User: An asparagine on one helix of my target, an HTH gntR-type domain-containing protein, meets both chains of this antibody Fv.

Target: MSLKFDENLPIYIQIMDYIKKKVIIGEIKEGDKLPSVRDLASELKVNPNTVSRVYQELEREGLTYTQRGMGTFITEDKDSLYNLKKTMARDIVSKFIYQIKELNFGKDEILTLLKEELGREGD

Starting Fv: VH: EVQLVQSGAEVKKPGASVKVSCKASGYLFKYWDIHWVRQAPGQGLEWIGYINFLNGGTTYRRKFQGRVTMTADTSTSTVYMELSSLRSEDTAVYYCARPSEENNPDQLLGYWGQGTLVTVSS VL: DVQVTQSPSSLSASVGDRVTITCRSSQSNVGENEFLFTSWYLHKPGKAPQLLIYEASNRASGVPDRFSGSGSGTDFTLTISSLQPEDFATYYCQQSSVSLRTFGQGTKVEIK

Modelled complex:
């Protein structure tokens, strides 16, 4: 499996988001063991230190915990998992707003574009 | 394009502090680390540390712990490095740098500022 | 900390020469799940350093084919197959991980 990376964002952040999405949609469940650093790095075709950073940052955010000799696991703290979806959605919106403002779009233009895209159907 | 533009040269006396700025443009500032590296006259490159916006923290080389402070202003896309208790050995060109987009961007410094000469003289 | 030593400290060469610079790390690993990787930088006075090689052997974008890197463990080599006038500079190897970044002392390549 290969993940396509956006060069406008650090690779480690995109891998963090990939894991978070899997947790939100239930593909990775609370308490699940994540792959080893080397295994995930091989699967995603990235440097193992990038995955090490991913796991360090996920643990700092409280989304994973490490048991010495056992590996890294998804938290079982339901409050942390409940808030994850909202935090991810806000981050996606923030990245979008930053990028579209570089195209010199104003607030009303952004809202209009979003309304059109959300309402776009095969008419 | 990625650009890092640093503040101008500084002359300081021993015991003073210096604050060097690094203004970033051309990328998503709040998502990328900024590292600082220096070169003293006749010496090689020396890594000082970096600021990490994701966890809100900094990592400093142990040699600089307690003397260096890195901060950022996201509204101006500017990172600052302040070095206190200056000594003559701190005379150096100071560079800010951002990781490259390649498969190990947090370990590869692909974009660099022009450098800021800090001179510490008695 | 990781210690990084380059050899030679300086060398004189002519345009067209093959140049080899070596880099030795005091260790090949940091600890569990934290790995050391080697990169090479070029630095000219009055200019910012430039990344040449990462992960021991990969050329960074825009770096000419005459630059190549090799090595593993604790011993690494930068080779310039046919030295050009713009290649007279100081070259630095770097050992890096999530928590560590150490440059070698540099190798100055001068015109003969």
């Amino acid at each position: 499996m290969s993940l396509k990376f956006d060069e406008n964002l650090p690779i480690y952040i995109q891998i963090m988001d990939y894991i978070k999405k899997k947790v939100i949609i239930g593909e990775i469940k609370e308490g699940d063991k994540l792959p080893s650093v080397r295994d995930l790095a091989s699967e995603l075709k990235v440097n193992p230190n990038t995955v090490s950073r991913v796991y360090q940052e996920l643990e700092r955010e409280g989304l994973t915990y490490t048991q010495r000799g056992m590996g890294t696991f998804i938290t079982e703290d339901k409050d942390s998992l409940y808030n994850l979806k909202k935090t991810m959605a806000r981050d996606i919106v923030s990245k979008f707003i930053y990028q579209i403002k570089e195209l010199n779009f104003g607030k009303d233009e952004i809202l209009t574009l979003l309304k059109e895209e959300l309402g776009r159907e095969g008419d | 394009e990625v650009q890092l533009v640093q503040s101008g040269a500084e002359v300081k006396k021993p015991g003073a502090s210096v604050k060097v700025s690094c203004k970033a443009s051309g990328y998503l500032f709040k998502y990328w680390d900024i590292h600082w590296v220096r070169q003293a006259p006749g010496q090689g490159l020396e890594w000082i540390g970096y600021i990490n916006f994701l966890n809100g923290g900094t990592t400093y080389r142990r040699k600089f712990q307690g003397r260096v402070t890195m901060t950022a202003d996201t509204s101006t896309s500017t990172v600052y490095m302040e070095l206190s208790s200056l000594r003559s050995e701190d005379t150096a060109v100071y560079y800010c740098a951002r990781p490259s987009e390649e498969n190990n961007p947090d370990q590869l410094l692909g974009y660099w500022g022009q450098g800021t000469l800090v001179t510490v003289s008695s | 900390d990781v210690q990084v030593t380059q050899s030679p400290s300086s060398l004189s060469a002519s345009v067209g020469d093959r140049v080899t610079i070596t880099c030795r790390s005091s260790q090949s690993n940091v600890g569990e799940n934290e790995f050391l990787f080697t990169s090479w930088y070029l630095h000219k006075p009055g200019k910012a350093p430039q990344l040449l090689i990462y992960e021991a052997s990969n050329r960074a974008s825009g770096v000419p084919d005459r630059f190549s890197g090799s090595g593993s463990g604790t011993d690494f080599t930068l080779t310039i197959s046919s030295l050009q006038p713009e290649d007279f500079a100081t070259y630095y190897c770097q050992q890096s991980s999530v928590s560590l970044r150490t440059f070698g002392q540099g190798t100055k390549v001068e015109i003969k």

What surrounds it?

Expert: That is N49, contacted by H:Q107, L:F35, L:F37 and L:V98. H: and L: mark the heavy and light chains, unprefixed residues are the target's, and numbering is sequential along each chain. All structures and binding outcomes here are computed, not measured. Each variant is built on and compared with the reference, the best design so far.

User: Is the interaction likely to be reinforced by H:K30→R + H:Y31→F?

Expert: No, it is predicted to stay as is. In CDR-H1, the lysine only grazes S94, whereas arginine hydrogen-bonds to it and forms a salt bridge with D91. Phenylalanine keeps tyrosine's packing against L9 and I13, trading K95 for S94. The start remains the reference.

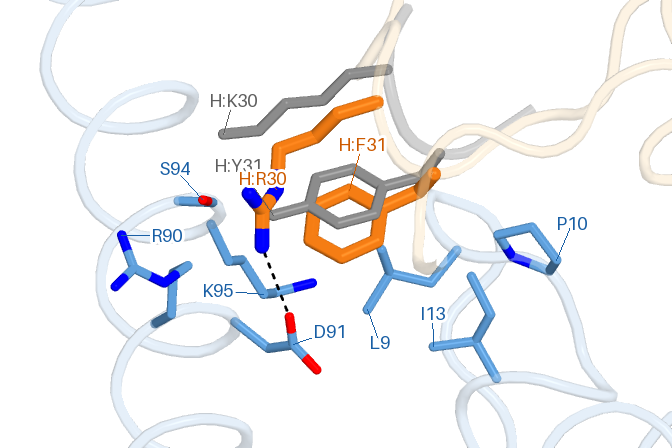
H:K30→R + H:Y31→F near L9, I13, D91 and S94, with old side chains gray, new ones orange and target residues blue. The close-ups each come from a single predicted structure, whose polar contacts are dashed; a bond that most other predictions lack is treated as absent in the text.

User: Is H:Y31→Q + L:F35→H predicted to be the better binder?

Expert: No, predicted worse. Glutamine keeps L9 but loses I13 and K95. In CDR-L1, histidine retains the backbone hydrogen bond to N49 but gives up packing against V37, R38, P48 and N49. Lost hydrophobic contact probably matters, though either change could be responsible.

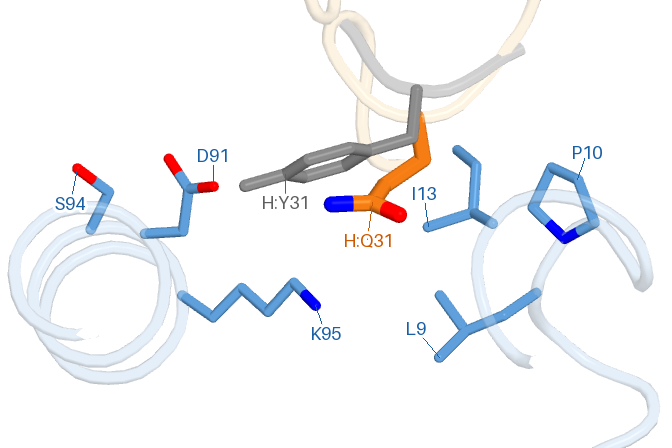
H:Y31→Q beside L9, I13 and K95.

User: Will the target be bound less tightly after H:Q107→M?

Expert: No, about as tightly, by prediction. This CDR-H3 residue still lies against N49 but loses its hydrogen bond there, suggesting that bond is dispensable.

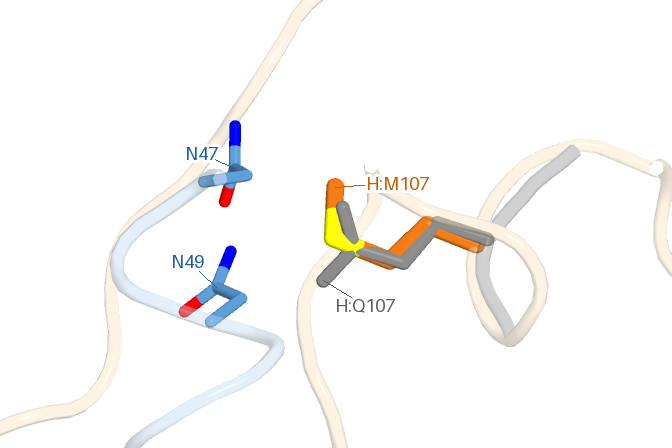
H:Q107→M beside N47 and N49.

User: Is H:N104→Q + L:F37→S something I'd regret ordering?

Expert: Not really; predicted binding is about unchanged. The longer amide in CDR-H3 loses packing with N47 and a hydrogen bond to T50. Serine in CDR-L1 hardly reaches the target, where phenylalanine covers N47, P48 and N49. The contacts don't explain why this costs so little.

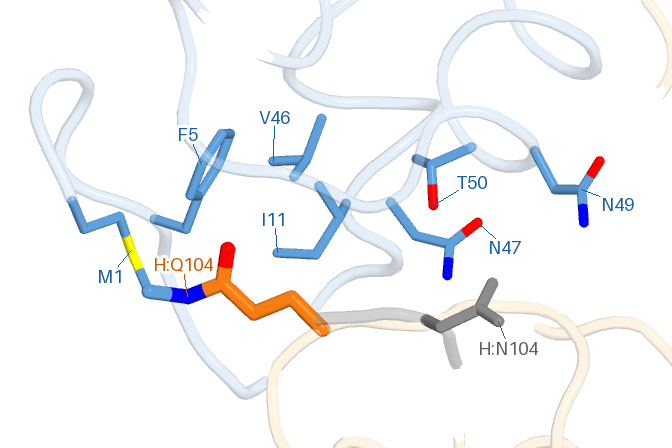
H:N104→Q near V46, N47 and T50.

User: Is H:N55→W + H:N103→Q likely to reinforce the interaction?

Expert: No, it is expected to stay level. Tryptophan in CDR-H2 keeps the R60 contact and hydrogen-bonds to E57, but H:N52 and H:L54 let go of E57. In CDR-H3, position 103 loses its backbone hydrogen bond to T50. Gains and losses may cancel.

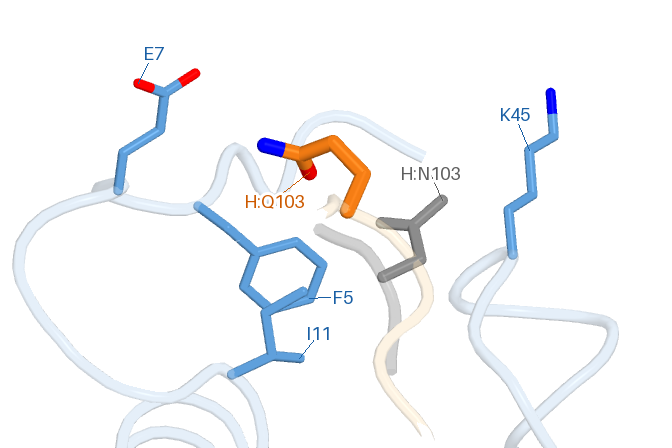
H:N103→Q near F5, I11 and K45.

User: Is the L:F37→Y variant predicted to bind better?

Expert: No, predicted comparable. The ring still rests against N47 and N49, though no longer P48, and its added hydroxyl finds no hydrogen-bond partner on the target.

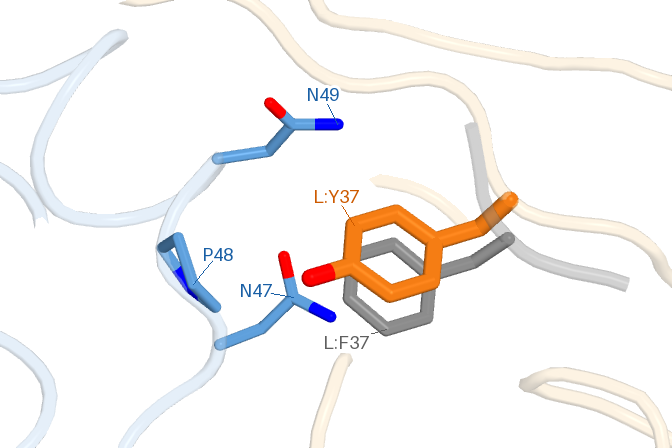
L:F37→Y beside N47, P48 and N49.

User: Will H:N103→K loosen the hold on the target?

Expert: No, the modelled hold is about equally tight. The backbone hydrogen bond to T50 goes, and lysine merely brushes I11 and T50, so this position seems to contribute little.

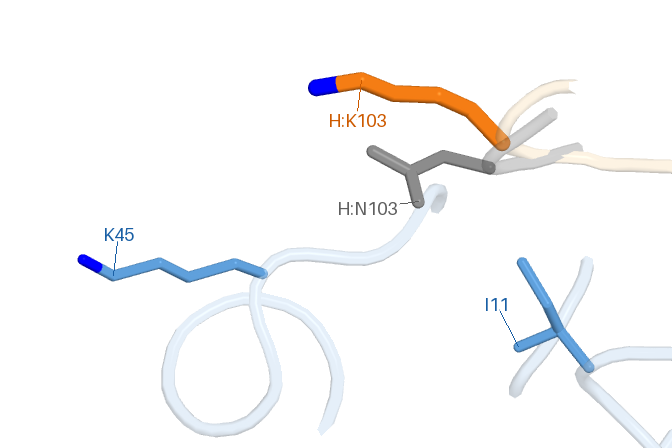
H:N103→K near I11 and K45.

User: Would I regret ordering H:N55→S + H:D106→Q?

Expert: Not really; computed binding is much the same. The short serine loses packing against R60, while glutamine in CDR-H3 exchanges aspartate's R53 contact for P10 and Y12.

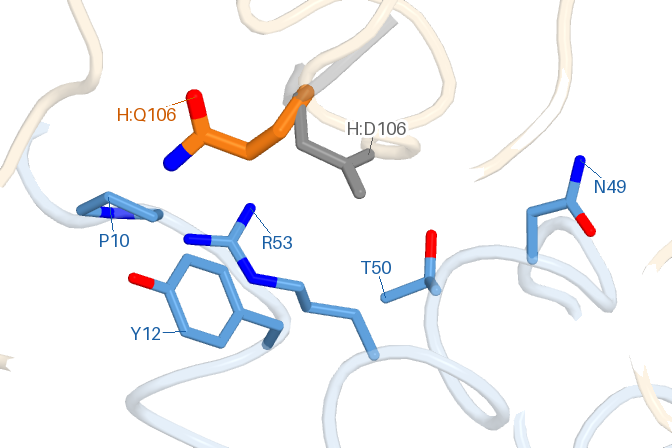
H:D106→Q among P10, Y12 and R53.

User: Is the interaction likely to be strengthened by H:E101→N + L:V98→P?

Expert: No, the prediction leaves it as is. Asparagine in CDR-H3 stays against E7 and adds hydrogen bonds to the backbone of E7 and L9. Proline in CDR-L3 touches N49 as valine does. The new bonds bring no evident benefit in this pairing.

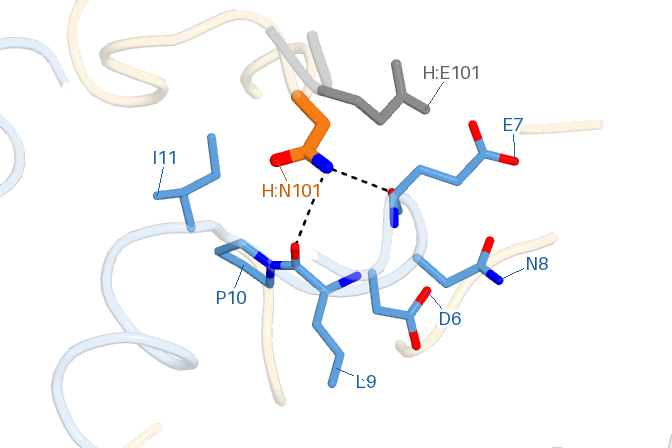
H:E101→N beside E7, N8 and L9.

User: Is H:K30→L + H:N103→L predicted to make a better binder?

Expert: No, predicted comparable. H:L30 settles against Y98, replacing a glancing contact with S94, and H:L103 trades the backbone bond to T50 for packing with I11. Both neighbors suit leucine, but the start is still the reference.

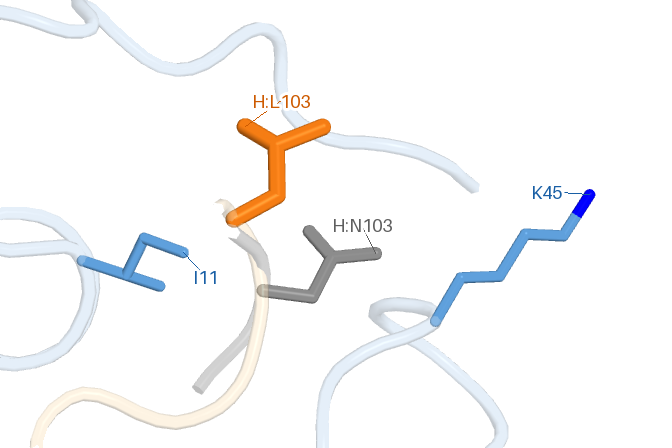
H:N103→L near I11 and K45.

User: Will binding be less tight after H:P105→M + L:F35→P?

Expert: Yes, it is predicted to be less tight. H:P105 in CDR-H3 skims I11 and T50, and methionine finds no lasting contact. L:P35 keeps V37 and P48 but loses R38 and N49, including the backbone hydrogen bond. Proline lacks both an aromatic ring and a backbone NH, making it the likelier cause, though it isn't tested alone.

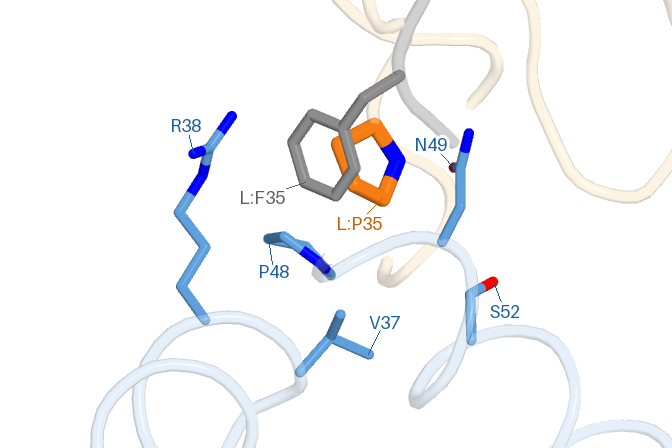
L:F35→P beside V37, R38, P48 and N49.

User: Is H:E101→Q a change I'd regret, binding-wise?

Expert: No, it improves predicted binding and becomes the reference. Glutamate only packs against E7, itself acidic. Glutamine keeps that contact, adds I11 and hydrogen-bonds to the backbone of D6 and L9. Removing the charge may help, but the earlier asparagine variant does that too without a gain. Reaching I11 may be the difference, although that variant also carries L:V98→P.

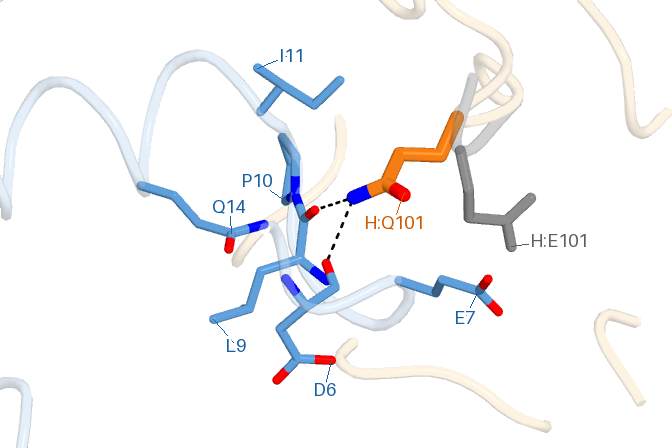
H:E101→Q among D6, E7, L9 and I11.

User: Is H:N52→D + H:N103→D likely to reinforce the interaction further?

Expert: No, it is predicted to stay as is, so neither is kept. H:N52 in CDR-H2 hydrogen-bonds to E57; aspartate instead forms salt bridges with R53 and R60, perhaps offset by repulsion from E57. Position 103 goes from faint contact with V46 and N47 to a backbone bond with T50.

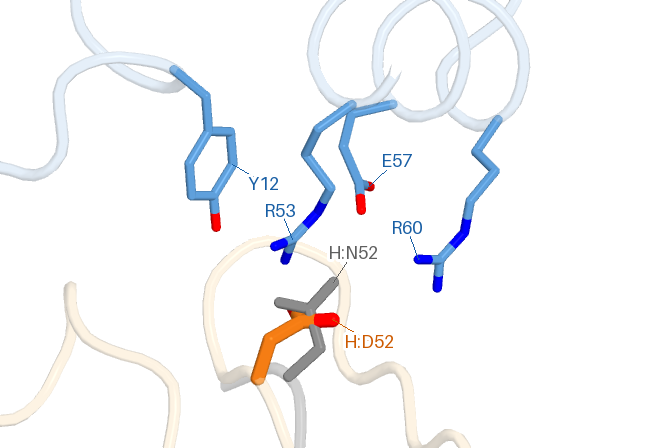
H:N52→D among R53, E57 and R60.

User: Is H:P105→N + L:F37→D predicted to be the better binder?

Expert: Yes, predicted better, and both join H:Q101 in the reference. H:N105 packs against N47, where proline scarcely meets the target, and L:D37 replaces the ring's broad packing with a hydrogen bond to N47. Polar partners plausibly suit that amide, but the credit can't be divided. H:Q101 also shifts from D6 and E7 toward P10 and the I11 backbone.

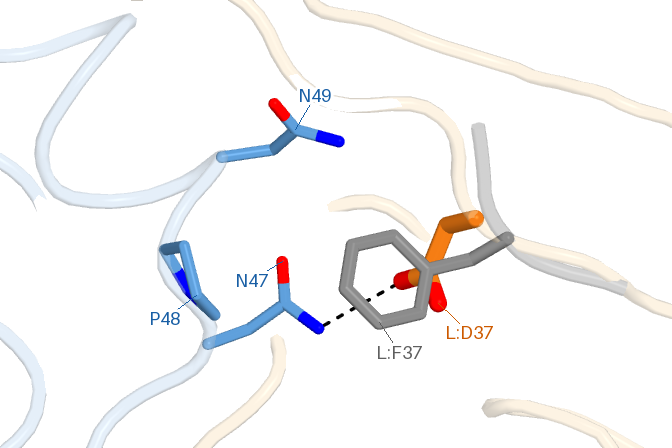
L:F37→D beside N47, P48 and N49.

User: Will the target be held less tightly after H:F53→P + H:Q101→V?

Expert: No, more tightly, by prediction, and this becomes the reference. Valine gives up glutamine's hydrogen bonds to the L9 and I11 backbone and packs against E7 and I11, suggesting nonpolar contact can suffice. Position 53 in CDR-H2 has no stable target contact either way. Proline might influence the loop's shape, so valine can't take sole credit.

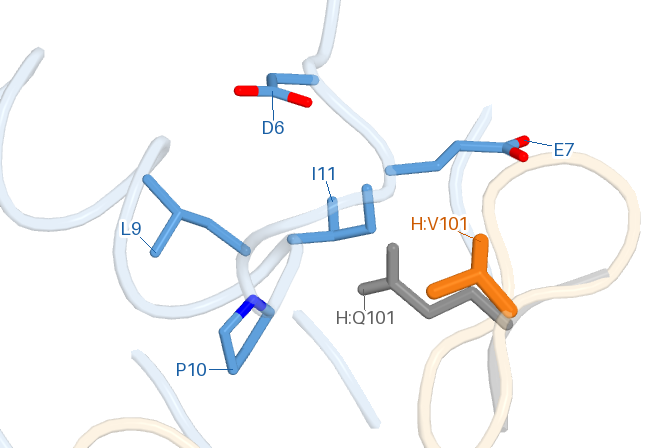
H:Q101→V near E7, L9 and I11.

User: Would I regret ordering H:D106→Y + H:Q107→T?

Expert: Probably; predicted binding gets far worse. In the reference, H:D106 hydrogen-bonds to T50 and the backbone of I11 and Y12. Tyrosine packs against P10 and Y12 and bonds to T50 through its own backbone, but loses the I11 and Y12 bonds. Threonine keeps N49 and loses T50. A carboxylate suits the exposed NH groups at a helix's start, so its removal may be the main cost. The earlier H:D106→Q variant is tolerated, but its reference lacks those bonds.

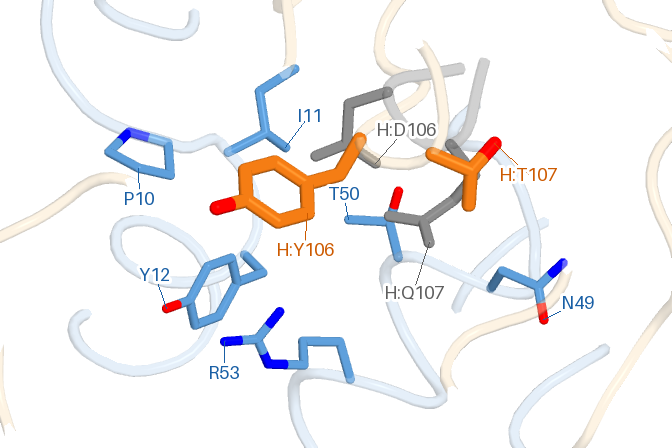
H:D106→Y + H:Q107→T among I11, Y12, N49 and T50.

User: Which design ranks best overall?

Expert: The one carrying H:F53→P + H:E101→V + H:P105→N + L:F37→D. It is predicted to bind far better than the start, with a confidently modelled interface.

Its sequence: VH: EVQLVQSGAEVKKPGASVKVSCKASGYLFKYWDIHWVRQAPGQGLEWIGYINPLNGGTTYRRKFQGRVTMTADTSTSTVYMELSSLRSEDTAVYYCARPSVENNNDQLLGYWGQGTLVTVSS VL: DVQVTQSPSSLSASVGDRVTITCRSSQSNVGENEFLDTSWYLHKPGKAPQLLIYEASNRASGVPDRFSGSGSGTDFTLTISSLQPEDFATYYCQQSSVSLRTFGQGTKVEIK

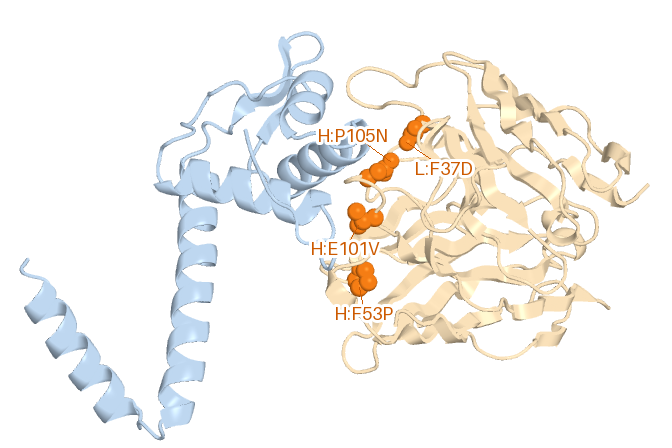
The final complex, with the target pale blue, the binder pale orange and side chains that differ from the start as orange spheres.

User: What does this target want from a binder?

Expert: The predictions favor an uncharged residue at H:101 that reaches I11, and polar partners for N47, with H:N105 and L:D37 supported as a pair. They also favor keeping aspartate at H:106 against the I11 and Y12 backbone, alongside H:Q107 on N49 and T50.

Aromatic rings supply packing on either side: L:F35 against V37, R38 and P48, and tyrosine or phenylalanine at H:31 against L9 and I13. H:W32 on N8 to P10 and the H:D33 salt bridge with R53 appear in both the starting and final models, though neither is varied.

Extra salt bridges from H:30 or H:52 bring no predicted gain in the pairs tried, and H:103 accepts varied side chains. Judging from paired changes, avoid histidine or proline at L:35, glutamine at H:31, and a bulky ring at H:106 with a shortened H:107.